A nanobody against a Halomonas quinol monooxygenase

The target is a putative quinol monooxygenase from Halomonas, possibly one domain of it: MIYVVATSIAKEGFQDLYRESLISLVTPTRKEKGCLLYDLHQDKENASHFIFYEIWDNQSSLDKHSISEHLLAHQERTKEWLVSNDIYILDRIA

The starting design is a 114-residue nanobody: QVQLVESGGGLVQAEGSLRLSCLVSGDNFGYSSMGWYRQAPGKQREFVARIGGSGSTLYADSVRGRFTISKDNSKKTLYLQMGSLQPEDTAVYYCRLRSYREYWGQGTQVTVSS

The two are predicted to dock like this:
């Protein structure tokens, strides 16, 4: 099991566009082989701050996600809209 | 599509200083986590310092207070300012960028003489 927390902060004025692009990832990503959880969250106190909780069955599945057409298209569409995108690939220890 | 090129290594006397640079080609620079790792002969590659997309930093205990990681988004360049260098800092230093994948540079040699 691979646990991922992916955080992002949209630039001022781009939060709605960025949110829509993130939402567009949800259905295609949940259909990927090995995707066990893919949930998008928006920070209640910062509307530009978004967090994905992700669970993948193994590293190979996550590697395939990293080059998926929907993810690459999203990244190209949004590259100028971001302040930050920090991805944490985690082991669950408790 | 992401390439990392380190520079700034060389030979320096103990207690000296060096500044390493890592030039990044690709679209991930300004918002992705980046860092420096090092590998001495016969040892495993070890963590040195990391800077997140939001600017937060983390240092290995062995370099805390002596090394400073920074970045310049306009130049797409990651830096490592190394001060109070000791012979045990001798290693090949590698730049890393993390997205869902890891990207590594080819490394730059730092040699600290006594």
């Amino acid at each position: 099991m691979i646990y991922v927390v992916a955080t992002s902060i949209a630039k001022e004025g781009f939060q709605d566009l960025y949110r829509e692009s993130l939402i567009s990832l949800v259905t295609p990503t949940r259909k990927e082989k090995g995707c066990l959880l893919y949930d998008l969250h928006q920070d209640k106190e910062n509307a530009s701050h978004f967090i994905f909780y992700e669970i993948w069955d193994n590293q190979s599945s996550l590697d395939k996600h990293s080059i998926s057409e929907h993810l690459l298209a999203h990244q190209e569409r949004t590259k100028e809209w971001l302040v930050s995108n920090d991805i944490y690939i985690l082991d669950r220890i408790a | 599509q992401v390439q990392l090129v380190e520079s700034g290594g060389g030979l320096v006397q103990a207690e000296g200083s060096l500044r390493l640079s890592c030039l990044v080609s690709g679209d991930n620079f300004g918002y992705s986590s980046m860092g420096w790792y090092r590998q001495a002969p016969g040892k495993q590659r070890e963590f040195v310092a990391r800077i997140g997309g939001s600017g937060s930093t983390l240092y290995a205990d062995s370099v805390r207070g002596r090394f400073t990681i920074s970045k310049d988004n306009s130049k797409k360049t990651l830096y490592l300012q190394m001060g109070s260098l000791q012979p045990e800092d001798t290693a090949v230093y590698y730049c890393r960028l993390r997205s869902y994948r890891e990207y590594w540079g080819q490394g730059t040699q730092v040699t600290v003489s006594s």

All structures here are computed, and every verdict on binding comes from a predicted score for the interface, not a measurement. Residues are numbered sequentially along each chain, without an antibody scheme.

The nanobody starts out lying along a target strand and the neighbouring helices. In CDR1, Asp27 forms a salt bridge with target Lys79, close to the like charge of Glu76. Binder Tyr31 rests on target Leu82, Ser84 and Asn85, pairing backbones with Asn85. In CDR2, the Gly53 backbone hydrogen-bonds to target Asp86. In CDR3, Tyr100 hydrogen-bonds to target Glu54 and lies against Leu62, His65, Ser66, Leu71 and Ile87, while binder Arg101 meets target Ser66. Every replacement below is made in the binder, on the running best.

What happens with Tyr31Asp, Gly53Lys, Ser99Leu and Tyr100Trp? Prediction: the mutant is far inferior by the score, and the starting design stays. The model cannot place it reliably. Both contacting tyrosines change, as does the glycine that bonds to target Asp86, so no one replacement can be blamed.

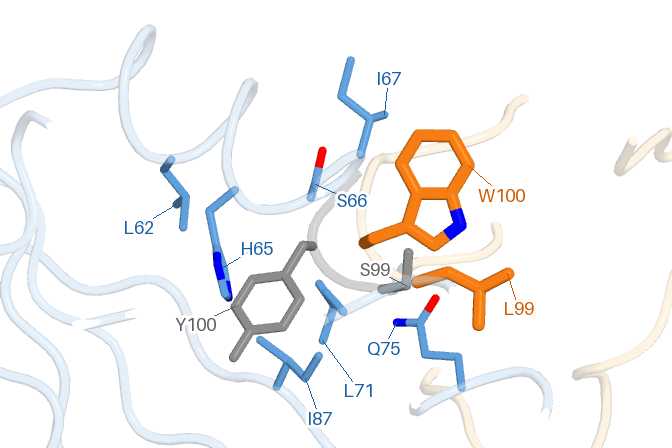
Tyr100Trp and Ser99Leu are overlaid on the earlier pose near target His65, Leu71 and Ile87, with old side chains gray, new ones orange and target residues blue. These views use one predicted model apiece and draw its polar contacts as dashes; the discussion ignores those that don't recur across predictions.

How do Asp27His, Tyr31Leu and Tyr100Trp fare? Prediction: they underperform badly in silico and are dropped. No dependable pose emerges. Histidine lacks the negative charge that paired with target Lys79, and tryptophan is bulkier than tyrosine and lacks its hydroxyl. Either could matter.

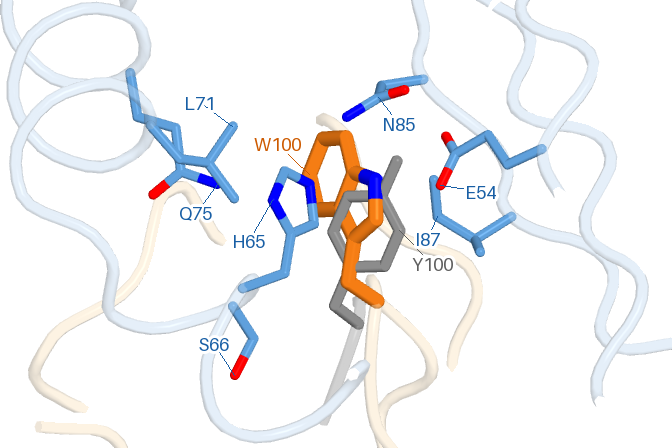
Tyr100Trp is shown with target Glu54, His65, Leu71 and Ile87.

What about Tyr31Ile with Gly52Met? Prediction: the mutant is more likely to bind, by the model, and becomes the running best. Ile31 still lies on target Leu82 and Ser84 and keeps the backbone bond to Asn85, so a ring seems unnecessary there. In CDR2, Gly52 only grazed target Asp86, whereas Met52 rests on Asp86 and Tyr88. Binder Ser54 also gains a backbone hydrogen bond to Asp86. Fuller coverage of the strand is a plausible cause, though the two replacements are not separated.

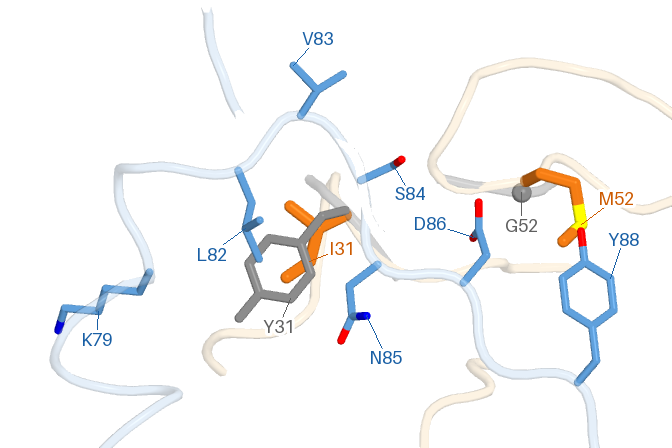
Tyr31Ile and Gly52Met are shown along target Leu82 to Asp86 and Tyr88.

Where do Ile31Pro, Gly53Ile and Tyr100Glu lead? Prediction: the mutant is much less likely to bind, by the model, and is set aside without a credible pose. Proline has no backbone NH, which may disturb pairing with target Asn85. Isoleucine restricts the flexible glycine position, and glutamate brings a charge toward target Leu71, Ile87 and the acidic Glu54.

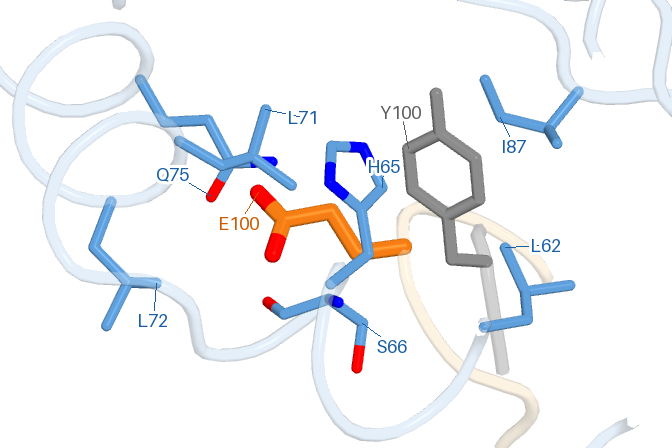
Tyr100Glu is overlaid on the earlier pose near target Leu62, His65, Leu71 and Ile87.

What do Met34Leu and Arg101Gln do? Prediction: the mutant outperforms the running best in silico, and both replacements are carried forward. Binder position 34, in CDR1, has no stable target contact before or after. Arg101 brushed target Asp63 and Ser66, and Gln101 brushes only Ser66. These contacts do not explain the gain.

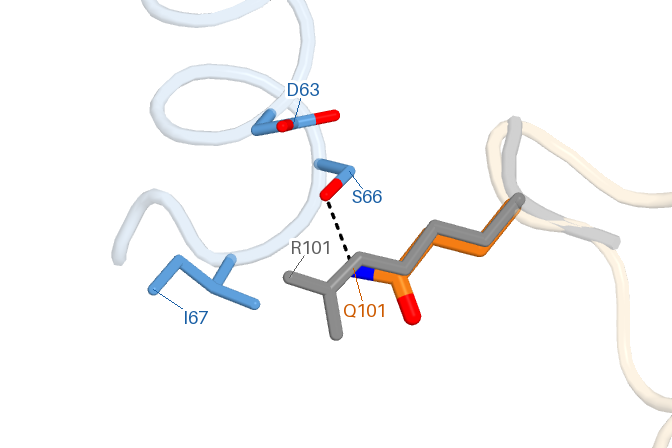
Arg101Gln is shown beside target Asp63, Ser66 and Ile67.

How does the design respond to Gly53Arg, Ser99Asp, Tyr100Arg and Gln101Leu? Prediction: it is inferior by a wide margin on the score, so none is kept. Its placement is uncertain. The mutant puts charges on the glycine beside target Asp86 and on two CDR3 positions near target Ile87, a greasy neighbour that probably suits them poorly.

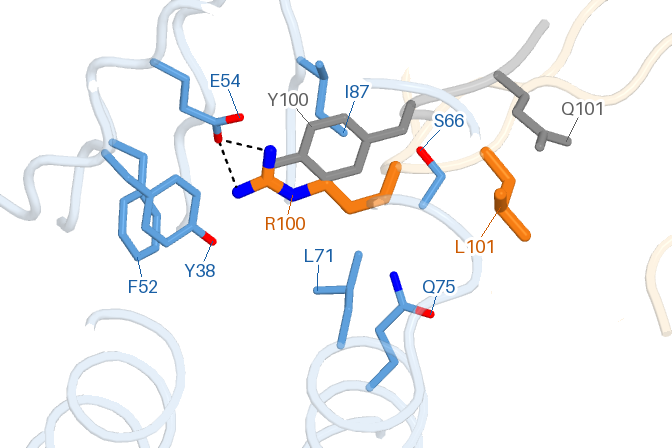
Tyr100Arg and Gln101Leu are shown with target Glu54, Ser66, Leu71 and Ile87.

What comes of Ser54Ile and Ser99Tyr? Prediction: the mutant underperforms in silico, and the running best stands. Ile54 keeps the backbone bond to target Asp86. Ser99 only skimmed target Ile87, while Tyr99 lies on Gln75 and Asn85. Binder Tyr100 gains contact with target Gln75 but leaves Glu54, and binder Ser33 loses a backbone bond to target Asp86. Here the new packing apparently fails to offset the losses.

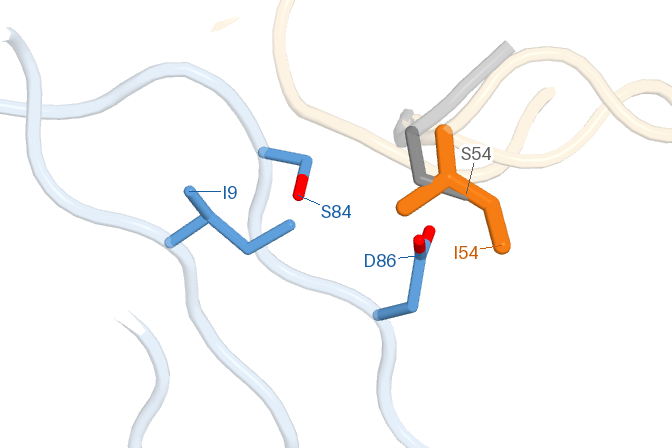
Ser54Ile is shown near target Ile9, Ser84 and Asp86.

And if Ser54Ile and Ser99Tyr come with Asn28Phe and Leu58Asn? Prediction: this mutant is superior by the score, and all four enter the running best. Positions 54 and 99 behave as before, and the same two hydrogen bonds are lost, so those bonds seem dispensable. Phe28, in CDR1, lightly touches target Lys79, which Asn28 did not reach. Position 58, in CDR2, stays out of contact. Binder Asp27 now packs against target Lys79, though it also nears the acidic Glu80, and binder Arg98 settles on target Ile87. The added pair makes the difference from the previous mutant, perhaps by adjusting how the loops sit, but which of the two matters is unresolved.

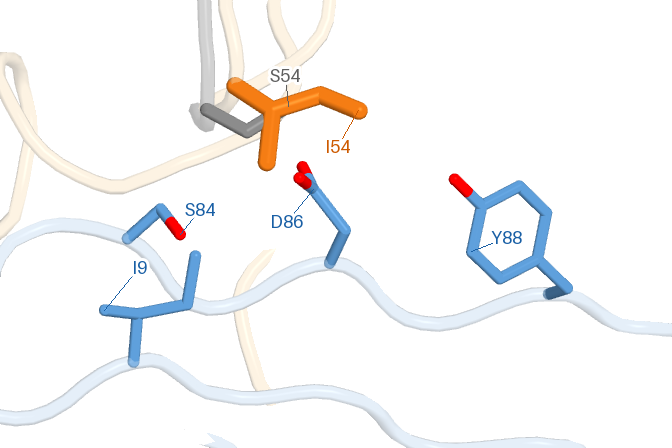
Ser54Ile is shown with target Ile9, Ser84, Asp86 and Tyr88.

What is the effect of Asp27Arg with Phe28Tyr? Prediction: binding becomes far less likely, by the model, and the pair is discarded. There is no trustworthy pose. Arginine might seem suited to target Glu76 and Glu80, but it replaces the salt-bridge partner of target Lys79 with a like charge. That is a likelier cause than the hydroxyl added at position 28.

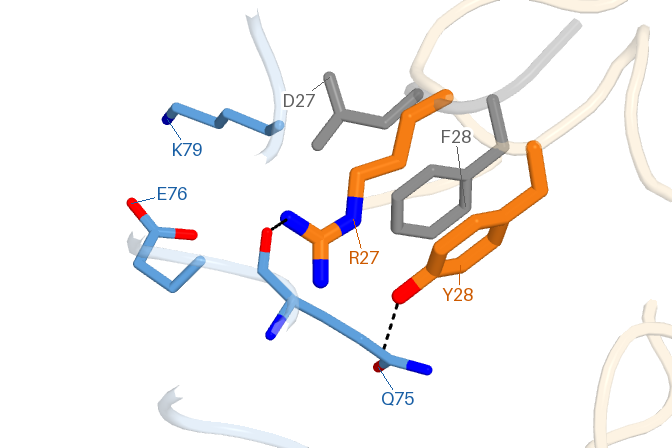
Asp27Arg and Phe28Tyr are shown near target Gln75, Glu76 and Lys79.

How do Ile54Pro and Tyr100Lys compare? Prediction: they fall far behind in silico and are not kept. The model finds no settled arrangement. Proline may disrupt the backbone bond from position 54 to target Asp86, and lysine is probably a poor substitute for a ring lying on target Leu71, Gln75 and Ile87.

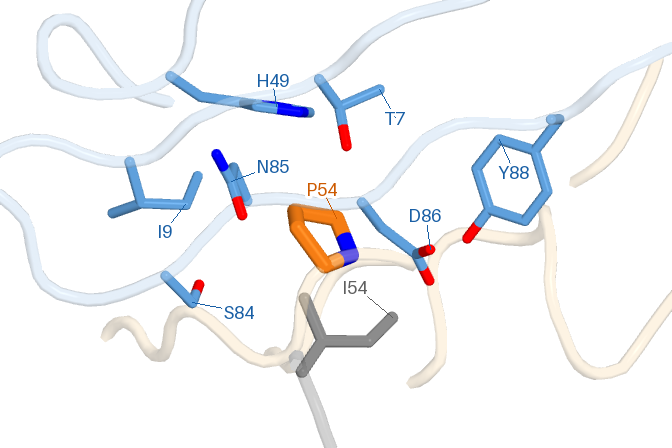
Ile54Pro is shown near target Ile9, Ser84, Asn85 and Asp86.

What follows from Asp27Phe and Ile54Tyr? Prediction: by the score the mutant is greatly inferior, and the running best is unchanged. It too lacks a reliable pose. Phenylalanine cannot form the salt bridge with target Lys79, and tyrosine may crowd the backbone contact with target Asp86.

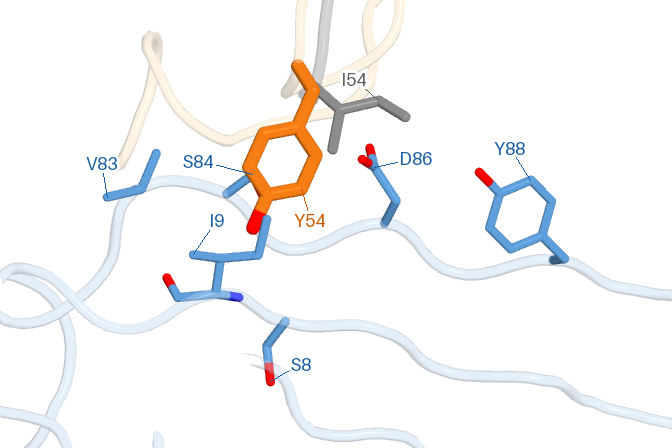
Ile54Tyr is overlaid on the earlier pose near target Ile9, Ser84, Asp86 and Tyr88.

What happens with Ile31Phe and Ser32Glu? Prediction: the mutant underperforms heavily in silico and is dropped. Phe31 keeps the backbone bond to target Asn85, gives up Val83 and reaches Lys79, as does binder Phe29. Meanwhile binder Asp27 loses its salt bridge to that lysine. Ser32 grazed target Asn85 and Asp86, while Glu32 grazes only Asn85. The lost bridge may be the cost, although tyrosine at 31 coexisted with it in the starting design, so ring size alone is not the explanation.

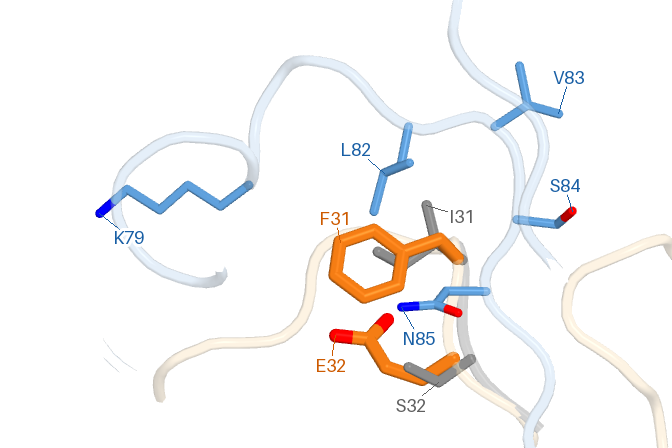
Ile31Phe and Ser32Glu are shown with target Lys79 and Leu82 to Asn85.

How do Arg98Val and Tyr100Phe turn out? Prediction: the model makes this mutant much less likely to bind, and it goes no further. Arg98 lay on target Ile87, which the shorter valine no longer holds. Phe100 retains target Leu71, Gln75 and Ile87 and adds Asn85. Since the ring keeps its contacts, the loss at 98 is a natural suspect, but the missing hydroxyl cannot be excluded.

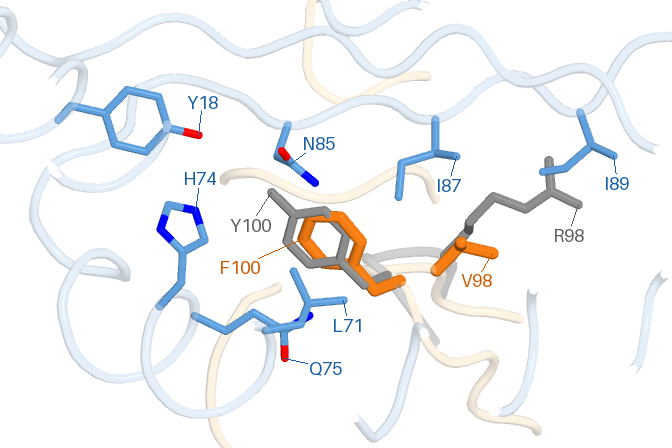
Tyr100Phe and Arg98Val are shown with target Leu71, Gln75, Asn85 and Ile87.

What about Asp27Thr and Gln101Ile? Prediction: the score ranks the mutant as far inferior, so neither is retained. Thr27 loses hold of target Lys79. Gln101, which in the running best hydrogen-bonds to target Gln75 and the Ser66 backbone, becomes an isoleucine that only skims Asp63 and Ser66. The pose shifts, and binder Arg98 leaves target Ile87. Removing polar anchors at both ends of the interface probably accounts for this.

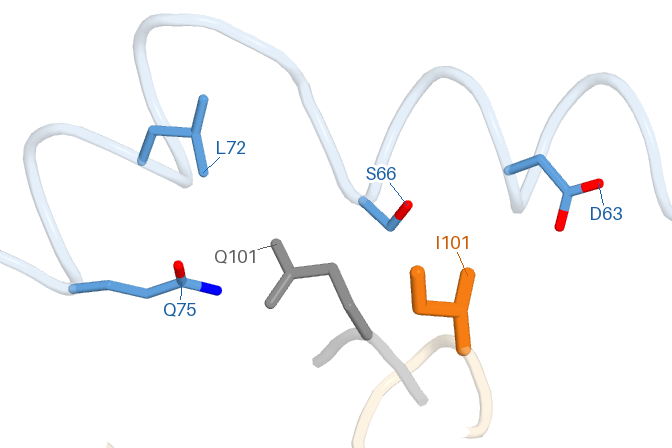
Gln101Ile is shown near target Asp63, Ser66, Leu72 and Gln75.

Where do Met52Asp and Tyr99Phe leave the design? Prediction: it underperforms sharply in silico, and the running best holds. Phe99 lies on target Gln75 and Asn85 just as tyrosine did. Asp52 trades methionine's packing for a hydrogen bond to target Tyr88 and puts a negative charge beside target Asp86, while binder Ile54 loses its backbone bond to that residue. Repulsion from position 52 is the likelier cause.

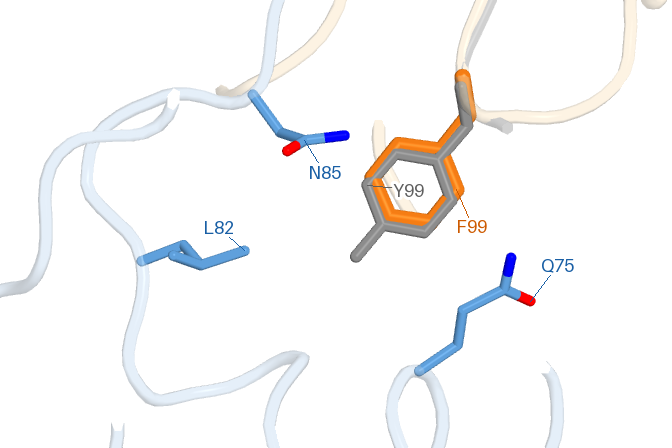
Tyr99Phe is shown with target Gln75, Leu82 and Asn85.

What results from Ile31Thr, Ile54Thr and Tyr99Ser? Prediction: the mutant is more likely to bind, by the model, and becomes the running best. Thr31, branched like isoleucine, preserves the contacts with target Leu82, Val83 and Ser84 and the backbone bond to Asn85. Thr54 keeps its bond to target Asp86. Position 99 returns to serine, giving up its packing and only brushing target Gln75 and Ile87. Binder Asp27 is no longer close to target Glu80. Reduced repulsion may help, but the contacts offer little explanation and no replacement is isolated.

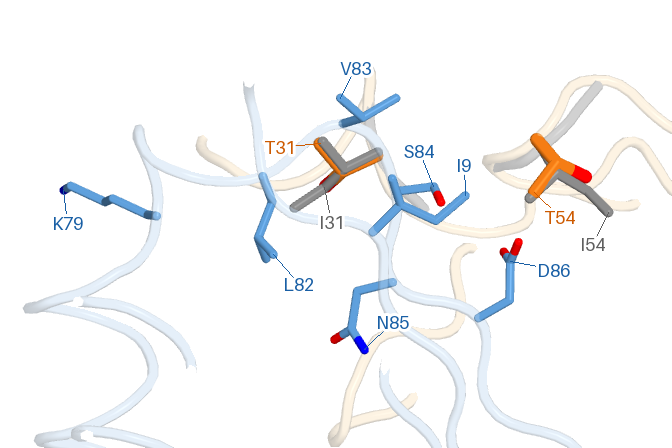
Ile31Thr and Ile54Thr are shown with target Ile9 and Leu82 to Asp86.

That mutant is the best overall, far superior to the start by the score, with a confidently predicted interface. It carries Asn28Phe, Tyr31Thr, Met34Leu, Gly52Met, Ser54Thr, Leu58Asn and Arg101Gln: QVQLVESGGGLVQAEGSLRLSCLVSGDFFGTSSLGWYRQAPGKQREFVARIMGTGSTNYADSVRGRFTISKDNSKKTLYLQMGSLQPEDTAVYYCRLRSYQEYWGQGTQVTVSS

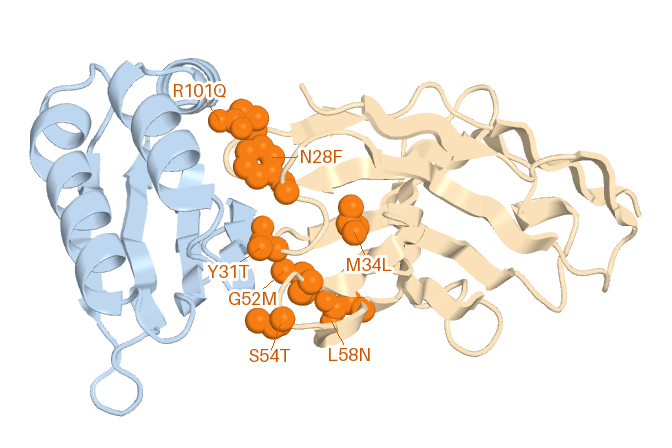
The final complex shows the target in pale blue, the binder in pale orange and the side chains that differ from the start as orange spheres.

For this target, the predictions favor a binder that follows the strand and holds the helices beside it. Along the strand, they favor a compact branched residue at binder position 31, resting on target Leu82 to Ser84 and pairing backbones with Asn85. They favor methionine at 52 over target Asp86 and Tyr88, with glycine at 53 and a residue such as threonine at 54 offering backbone bonds to Asp86. In CDR1, binder Asp27 supplies the negative charge for target Lys79. In CDR3, the preferred set is Arg98 on target Ile87, Tyr100 across Leu71, Gln75, Asn85 and Ile87, and Gln101 bonding to Ser66 and Gln75. Binder position 99 can stay small.

The predictions disfavor losing the Lys79 salt bridge, placing an acid beside target Asp86, and putting proline at binder position 31 or 54. Every mutant that replaces binder Asp27, Gly53 or Tyr100 is predicted to be far worse. Each also carries other replacements, so these cautions are inferences from combined changes.